Scientist: The target is the bacterial transcriptional repressor CopY: MARQRSDERPKSRARTLPEKPLSPSEWRVMQACWKLGRTTIRDILLDIADRAPAMSYTTVHMLLSRIVEKGYLALEQDRGNNYYTAAVERESIVRLAAEDFVDNILAGEPKNLEILDEVLAARKAKRPRRRKSS

The starting design is an 85-residue minibinder: MDFSKMTFAEFLRVVISLGDNNDYDGLEEVLTEMAESLGSAGEEIIEEAEEALEAAEAADESESEEKFGALLTAMMKLYALIKAQ

Modelled complex:
Amino acid sequence: MARQRSDERPKSRARTLPEKPLSPSEWRVMQACWKLGRTTIRDILLDIADRAPAMSYTTVHMLLSRIVEKGYLALEQDRGNNYYTAAVERESIVRLAAEDFVDNILAGEPKNLEILDEVLAARKAKRPRRRKSS
Amino acid sequence: MDFSKMTFAEFLRVVISLGDNNDYDGLEEVLTEMAESLGSAGEEIIEEAEEALEAAEAADESESEEKFGALLTAMMKLYALIKAQ
């Protein structure tokens, strides 16, 4: 069982972050993958079912294929089963999406940043006892 | 099986566990119970599920995940219909 990994782990896709953004449905699937670690479509379906309206197997399968193609997941086959593992860190992708939103949707304009501040403040004020991690 | 007292996640866990153990008789039993719960209401989806069950049972290793996926899709539709009653 000789290993031929002379170079250490290749630079992960996390260092060259994917260029195409995740769609809203892809985010739901990707959140499950980050939570579960190395996982299968069956476990992903179960995780989503615990938190949200069910997604069909066919829909989740299609979304997983797209997410792998975009570089957010790595696919490994073992004995006829597909295993998915996140190829990028969740925090890195969340930060990138937030920065892109600020830079490109809000255009960095002070008025738009005030709107964002108000939205965030309103969410904090709406949870008097249940304000978890801030 | 009392579908009215199950959550969707509990239902999925039962079906997926049966599939993981290649328990096609168990899957057929669940499907029969779903049909009884629906009466005539889900006939087209029951037919879809029965065809998918046959395909999943006949599938070789390379088709196994895809064919079970079709069965699971049909059974999830049936569960939703039962809960909507």
């Amino acid at each position: 069982m000789a290993r031929q990994r002379s170079d250490e782990r290749p630079k992960s896709r996390a260092r060259t972050l994917p260029e195409k953004p995740l769609s809203p449905s892809e985010w739901r699937v990707m959140q499950a993958c980050w939570k579960l670690g190395r996982t299968t479509i069956r476990d992903i379906l179960l995780d989503i079912a615990d938190r949200a309206p069910a997604m069909s197997y066919t829909t989740v399968h299609m979304l997983l294929s797209r997410i792998v193609e975009k570089g957010y997941l790595a696919l490994e086959q073992d004995r006829g089963n597909n295993y998915y593992t996140a190829a990028v860190e969740r925090e890195s992708i969340v930060r990138l999406a937030a920065e892109d939103f600020v830079d490109n949707i809000l255009a960095g304009e002070p008025k738009n940043l005030e709107i964002l501040d108000e939205v965030l403040a309103a969410r904090k004020a709406k949870r008097p006892r249940r304000r978890k991690s801030s | 099986m009392d579908f009215s007292k199950m959550t969707f996640a509990e239902f999925l866990r039962v079906v997926i566990s049966l599939g993981d153990n290649n328990d096609y008789d168990g899957l057929e039993e669940v499907l029969t119970e779903m049909a009884e719960s629906l009466g005539s209401a889900g006939e087209e989806i029951i037919e879809e599920a029965e065809e998918a069950l046959e395909a999943a049972e006949a599938a070789d290793e390379s088709e196994s995940e895809e064919k079970f996926g079709a069965l699971l899709t049909a059974m999830m539709k049936l569960y939703a219909l039962i809960k909507a009653q």

Which site are we looking at?

Colleague: CopY's helical residues I41, R42, L45, L46, A49, D50, Y57 and T58, plus the loop from P53 to S56. The starting binder has no reliable placement on CopY. All structures and outcomes here are computed, not measured.

Scientist: Do the first round's mutations, A70I and M76Q in binder helix 4, weaken binding?

Colleague: No, they are predicted to strengthen it, making this the current lead. The binder now docks, with Q76 hydrogen-bonding to the backbone of target M55 and Y57 and resting against S56. Glutamine's amide can both donate and accept hydrogen bonds, unlike methionine's side chain. I70 makes no consistent contact, though its contribution isn't isolated.

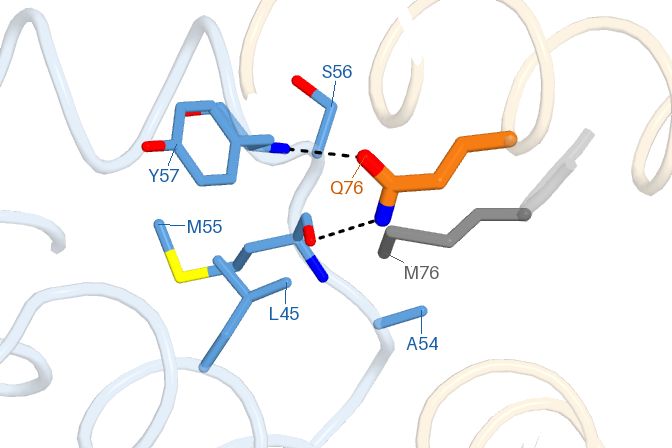
M76Q near target M55, S56 and Y57, with the old side chain gray, the new one orange and target residues blue. In every panel, a dashed line is a polar contact in that particular model; the text goes by what most predictions agree on, which may be fewer bonds.

Scientist: Rank G69E, also in helix 4, against the current lead. Which binds more strongly?

Colleague: The lead is predicted to, so G69 stays. Glycine just brushes target Y57, and with glutamate the placement becomes uncertain. There may be little room for a side chain.

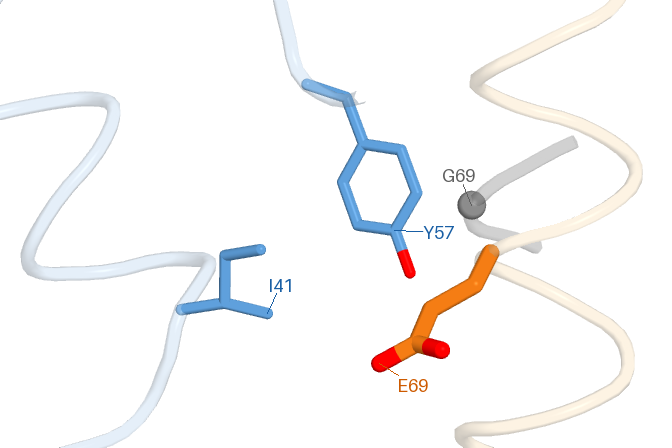
G69E near target I41 and Y57.

Scientist: Suppose someone swaps in F8P, in helix 1. Is that an upgrade?

Colleague: Yes, a predicted upgrade, and it is kept. Phenylalanine lies against target A49 and A54, proline against A49 and P53. Binder A9 trades packing for a backbone hydrogen bond to target D50, while binder R13 loses its salt bridge there. Binder L72 and T73 gain contact with target L45 and S56, respectively. Proline suits the start of a helix and may let this one reseat.

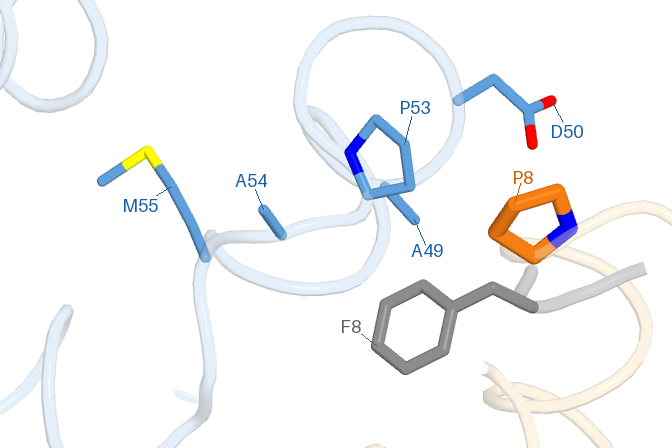
F8P near target A49, P53 and A54.

Scientist: Do E65D and F68E, in helix 4, weaken binding?

Colleague: Yes, in the prediction they do, so both are dropped. E65 hydrogen-bonds to target Y57 and N82, whereas the shorter aspartate only grazes Y57 and G80. Position 68 exchanges packing against target R42 for a salt bridge, and binder L72 leaves target L45. The new charge pair apparently can't offset those losses.

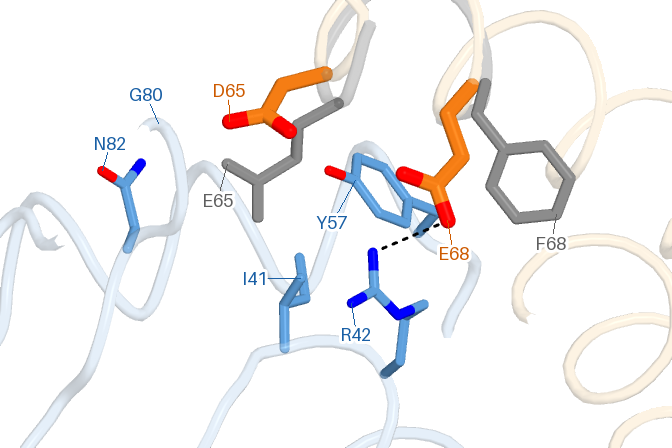
E65D and F68E near target R42, Y57 and N82.

Scientist: Which binds more strongly, the current lead or a variant with P8N and the loop mutation N22D?

Colleague: Neither; they look equivalent in the predictions, and the lead stays. N8 only skims target A49 and A54, and position 22 has no stable contact either way. Binder A9, L12 and E65 lose contacts, but G19 and E65 gain interactions with target R42, perhaps compensating.

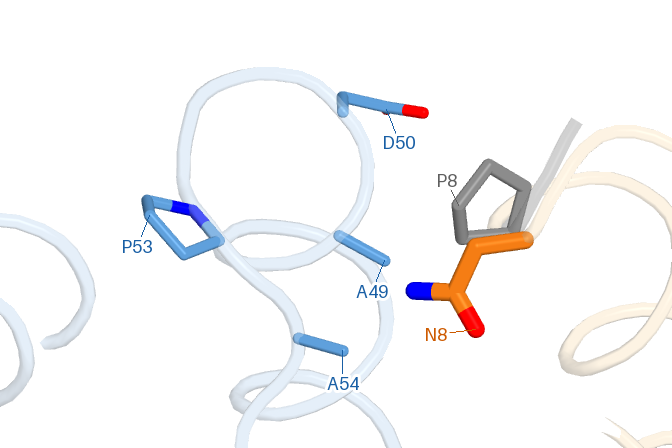
P8N near target A49, P53 and A54.

Scientist: Would A9K, in helix 1, be an upgrade?

Colleague: No, the prediction is more of a wash, so A9 stays. The hydrogen bond to target D50 survives, as it uses the binder's backbone. Lysine adds packing against target A49, while binder T73 loses target S56.

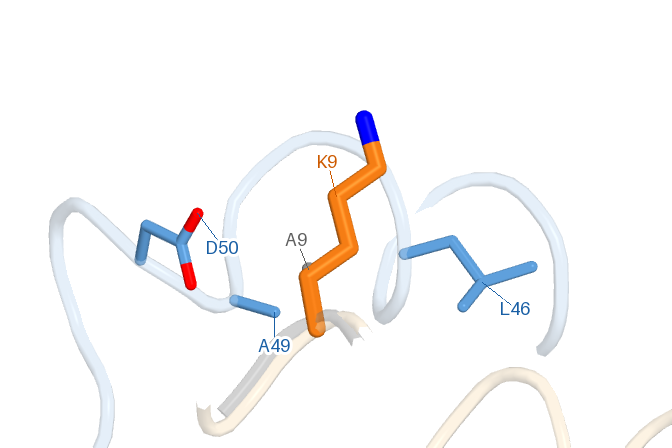
A9K near target L46, A49 and D50.

Scientist: Does L12G, further along helix 1, weaken binding?

Colleague: Yes, predicted binding falls sharply, and L12 stays. Leucine sits against target L45; with glycine, no dependable binding arrangement emerges. Glycine removes hydrophobic surface and tends to loosen helices, and either could matter.

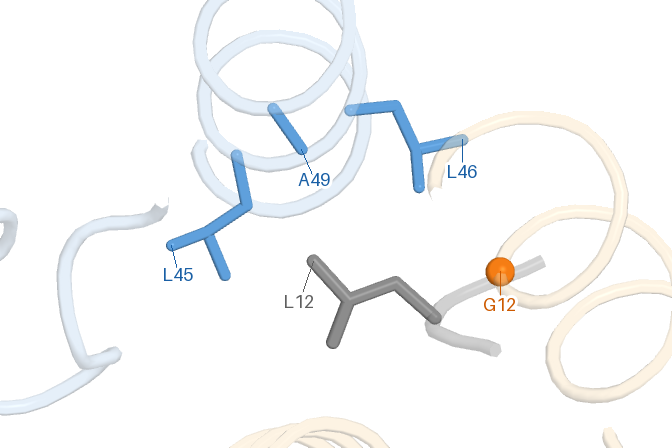
L12G near target L45, L46 and A49.

Scientist: How do A9P and D20I in helix 1, with E65S and L72A in helix 4, rank against the current lead?

Colleague: The lead is predicted to bind far more strongly, and it stays. The variant can't be placed reliably. In the lead, A9 hydrogen-bonds to target D50, D20 pairs with target R42, E65 bonds to target Y57 and N82, and L72 covers target L45 and Y57. With so much disturbed, no single mutation takes the blame.

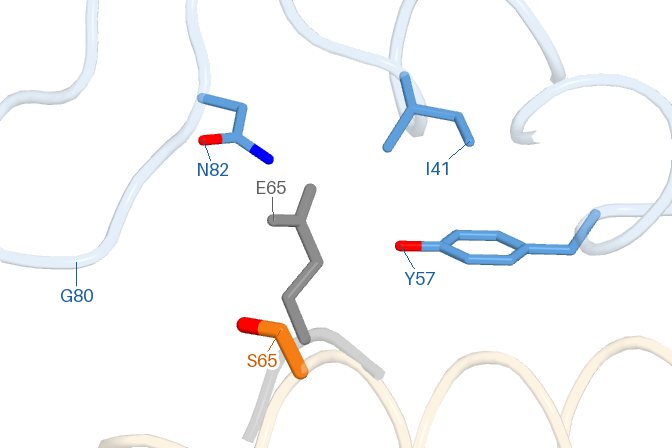
E65S near target Y57 and N82, with the variant laid onto the earlier design's pose.

Scientist: Suppose D20Q and Q76V go in together. An upgrade?

Colleague: No, a large predicted downgrade, with no settled docking, so neither is kept. Glutamine lacks the charge behind D20's salt bridge to target R42, and valine lacks the amide that Q76 offers the target backbone. Either loss could be responsible.

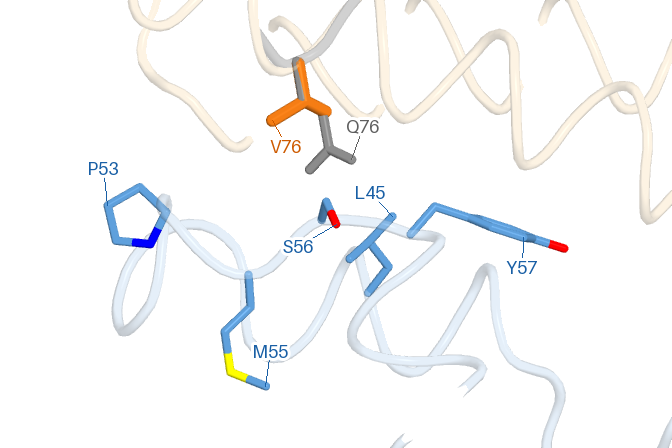
Q76V near target M55, S56 and Y57, with the variant laid onto the earlier design's pose.

Scientist: Does I16M, in helix 1, weaken binding?

Colleague: No, it strengthens predicted binding and joins the current lead. Isoleucine contacts target R42 and L46; methionine also reaches L45, plausibly because it is longer and more flexible. Binder R13 now meets target L46, and binder E65 gains a salt bridge to target R42 and packing against Y57, although binder L72 loses target L45.

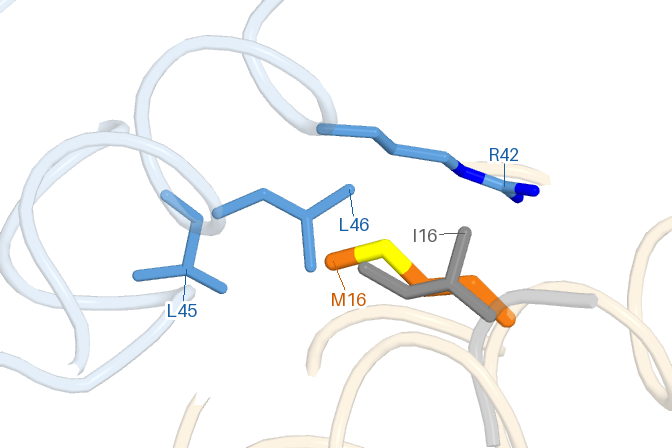
I16M near target R42, L45 and L46.

Scientist: Rank M16D against that lead. Which is stronger?

Colleague: The lead, by prediction, so M16 stays. Aspartate forms a salt bridge with target R42 and still touches L46, but gives up L45. Binder E65 shifts from target R42 toward N82, and binder R13 loses target L46. Hydrophobic reach seems worth more here than charge.

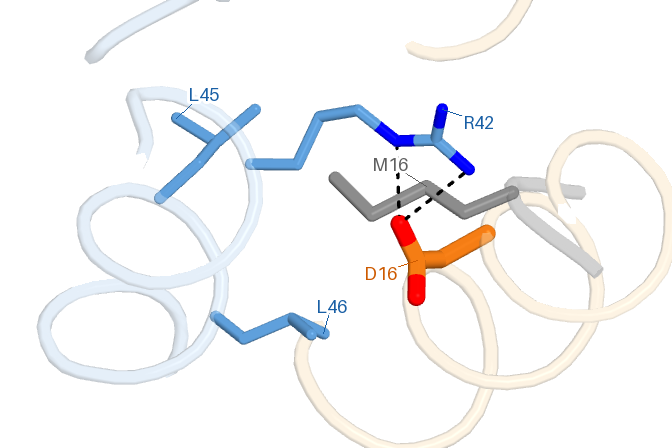
M16D near target R42, L45 and L46.

Scientist: Would swapping in M16L, E65A, F68Y and T73F be an upgrade?

Colleague: No, a steep computed downgrade, and all are discarded. The variant has no trustworthy placement. Alanine can't reproduce E65's polar contacts, nor phenylalanine the hydrogen bonds from helix 4's T73 to target T58. M16 and F68, both lying against target R42, change too, so the cause is unresolved.

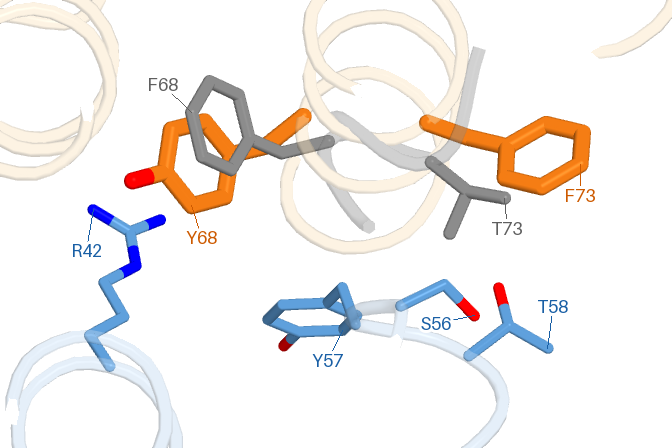
T73F and F68Y near target R42, S56 and T58, with the variant laid onto the earlier design's pose.

Scientist: Do A9E and G69T weaken binding?

Colleague: Yes, greatly in the prediction; docking becomes uncertain and the lead stands. A9's backbone bonds to target D50, so glutamate there might be repelled. Threonine might crowd target Y57 and T58, which G69 only brushes, echoing the G69E round.

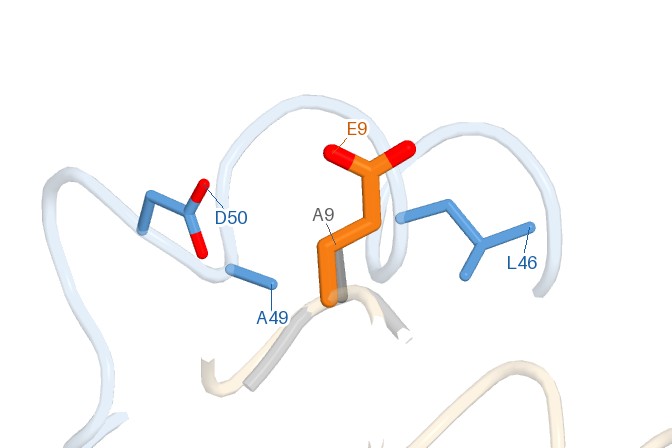
A9E near target L46, A49 and D50.

Scientist: Which binds more strongly, A9L with L72H, or the current lead?

Colleague: The lead, by a wide predicted margin, so it remains. The variant finds no clear position. Histidine is more polar than leucine and may replace L72's packing against target Y57 poorly. Position 9 tolerates lysine, but that doesn't clear leucine beside target D50.

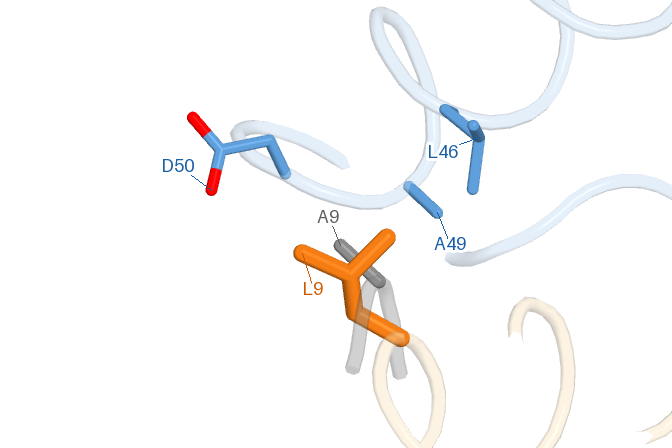
A9L near target L46, A49 and D50.

Scientist: Suppose someone swaps in P8N and Q76M. Is that an upgrade?

Colleague: No, a large predicted downgrade, without reliable docking, and neither is kept. P8N replaces the ring against target A49 and P53, but is tolerated alongside N22D. The likelier cause is therefore losing Q76's hydrogen bonds to the backbone of target M55 and Y57.

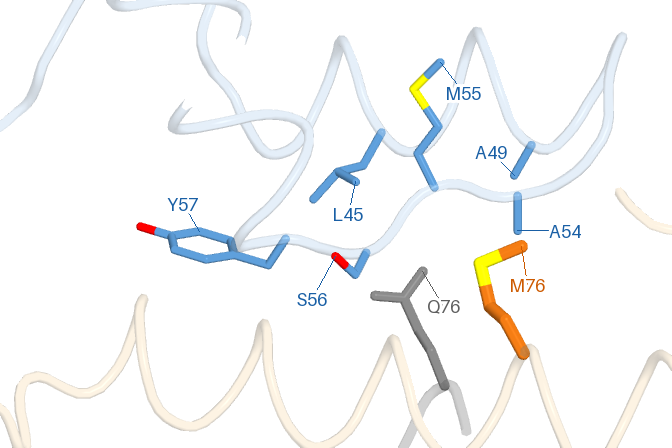
Q76M near target M55, S56 and Y57.

Scientist: Do T7K in a loop, G19D in helix 1, and Y79H and A80Q in helix 4 weaken binding?

Colleague: No, they are predicted to strengthen it, and all are kept. K7 lies against target D50, which threonine only grazed. D19 forms a salt bridge with target R42, where glycine had no lasting contact. Q80 now skims target P53 and A54, while position 79 still makes no consistent contact. K7 and D19 are plausible contributors, but neither is isolated.

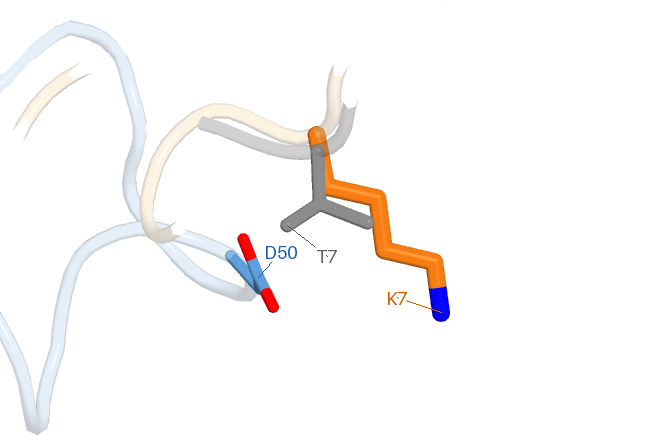
T7K near target D50.

Scientist: Which design is best overall?

Colleague: That one, carrying T7K, F8P, I16M, G19D, A70I, M76Q, Y79H and A80Q: MDFSKMKPAEFLRVVMSLDDNNDYDGLEEVLTEMAESLGSAGEEIIEEAEEALEAAEAADESESEEKFGILLTAMQKLHQLIKAQ

It is predicted to bind far better than the start, with a confidently modelled interface.

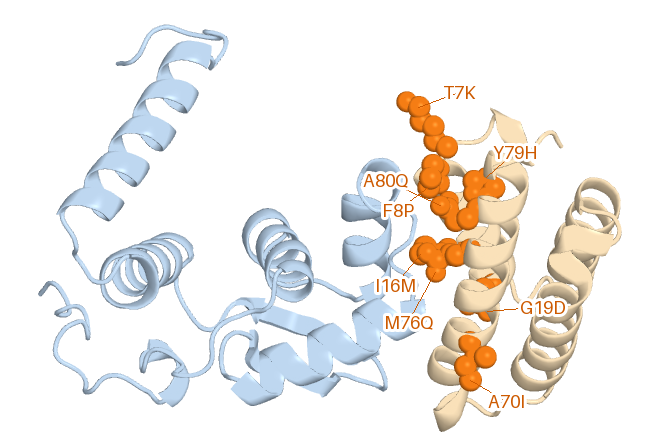
The final complex, with the target pale blue, the binder pale orange and side chains that differ from the start as orange spheres.

Scientist: So what does CopY want from a binder?

Colleague: The predictions favor hydrophobic packing bordered by polar contacts, supplied by helices 1 and 4. In helix 1, L12 and the long, flexible M16 cover target L45 and L46. A compact P8 meets target A49 and P53, and A9's backbone bonds to target D50. Acidic side chains at binder positions 19, 20 and 65 pair with target R42, with the aromatic F68 alongside.

In helix 4, they favor an amide at 76 for the backbone of target M55 and Y57, a small hydroxyl-bearing residue at 73 for target T58, leucine at 72 against target Y57, and glycine at 69.

They disfavor glycine at 12, aspartate at 16 and glutamate at 69. Shortening E65 or replacing L72, T73 or Q76 also looks risky, though that evidence comes from combined mutations. A new salt bridge to target R42 appears to be a poor trade when it costs existing packing.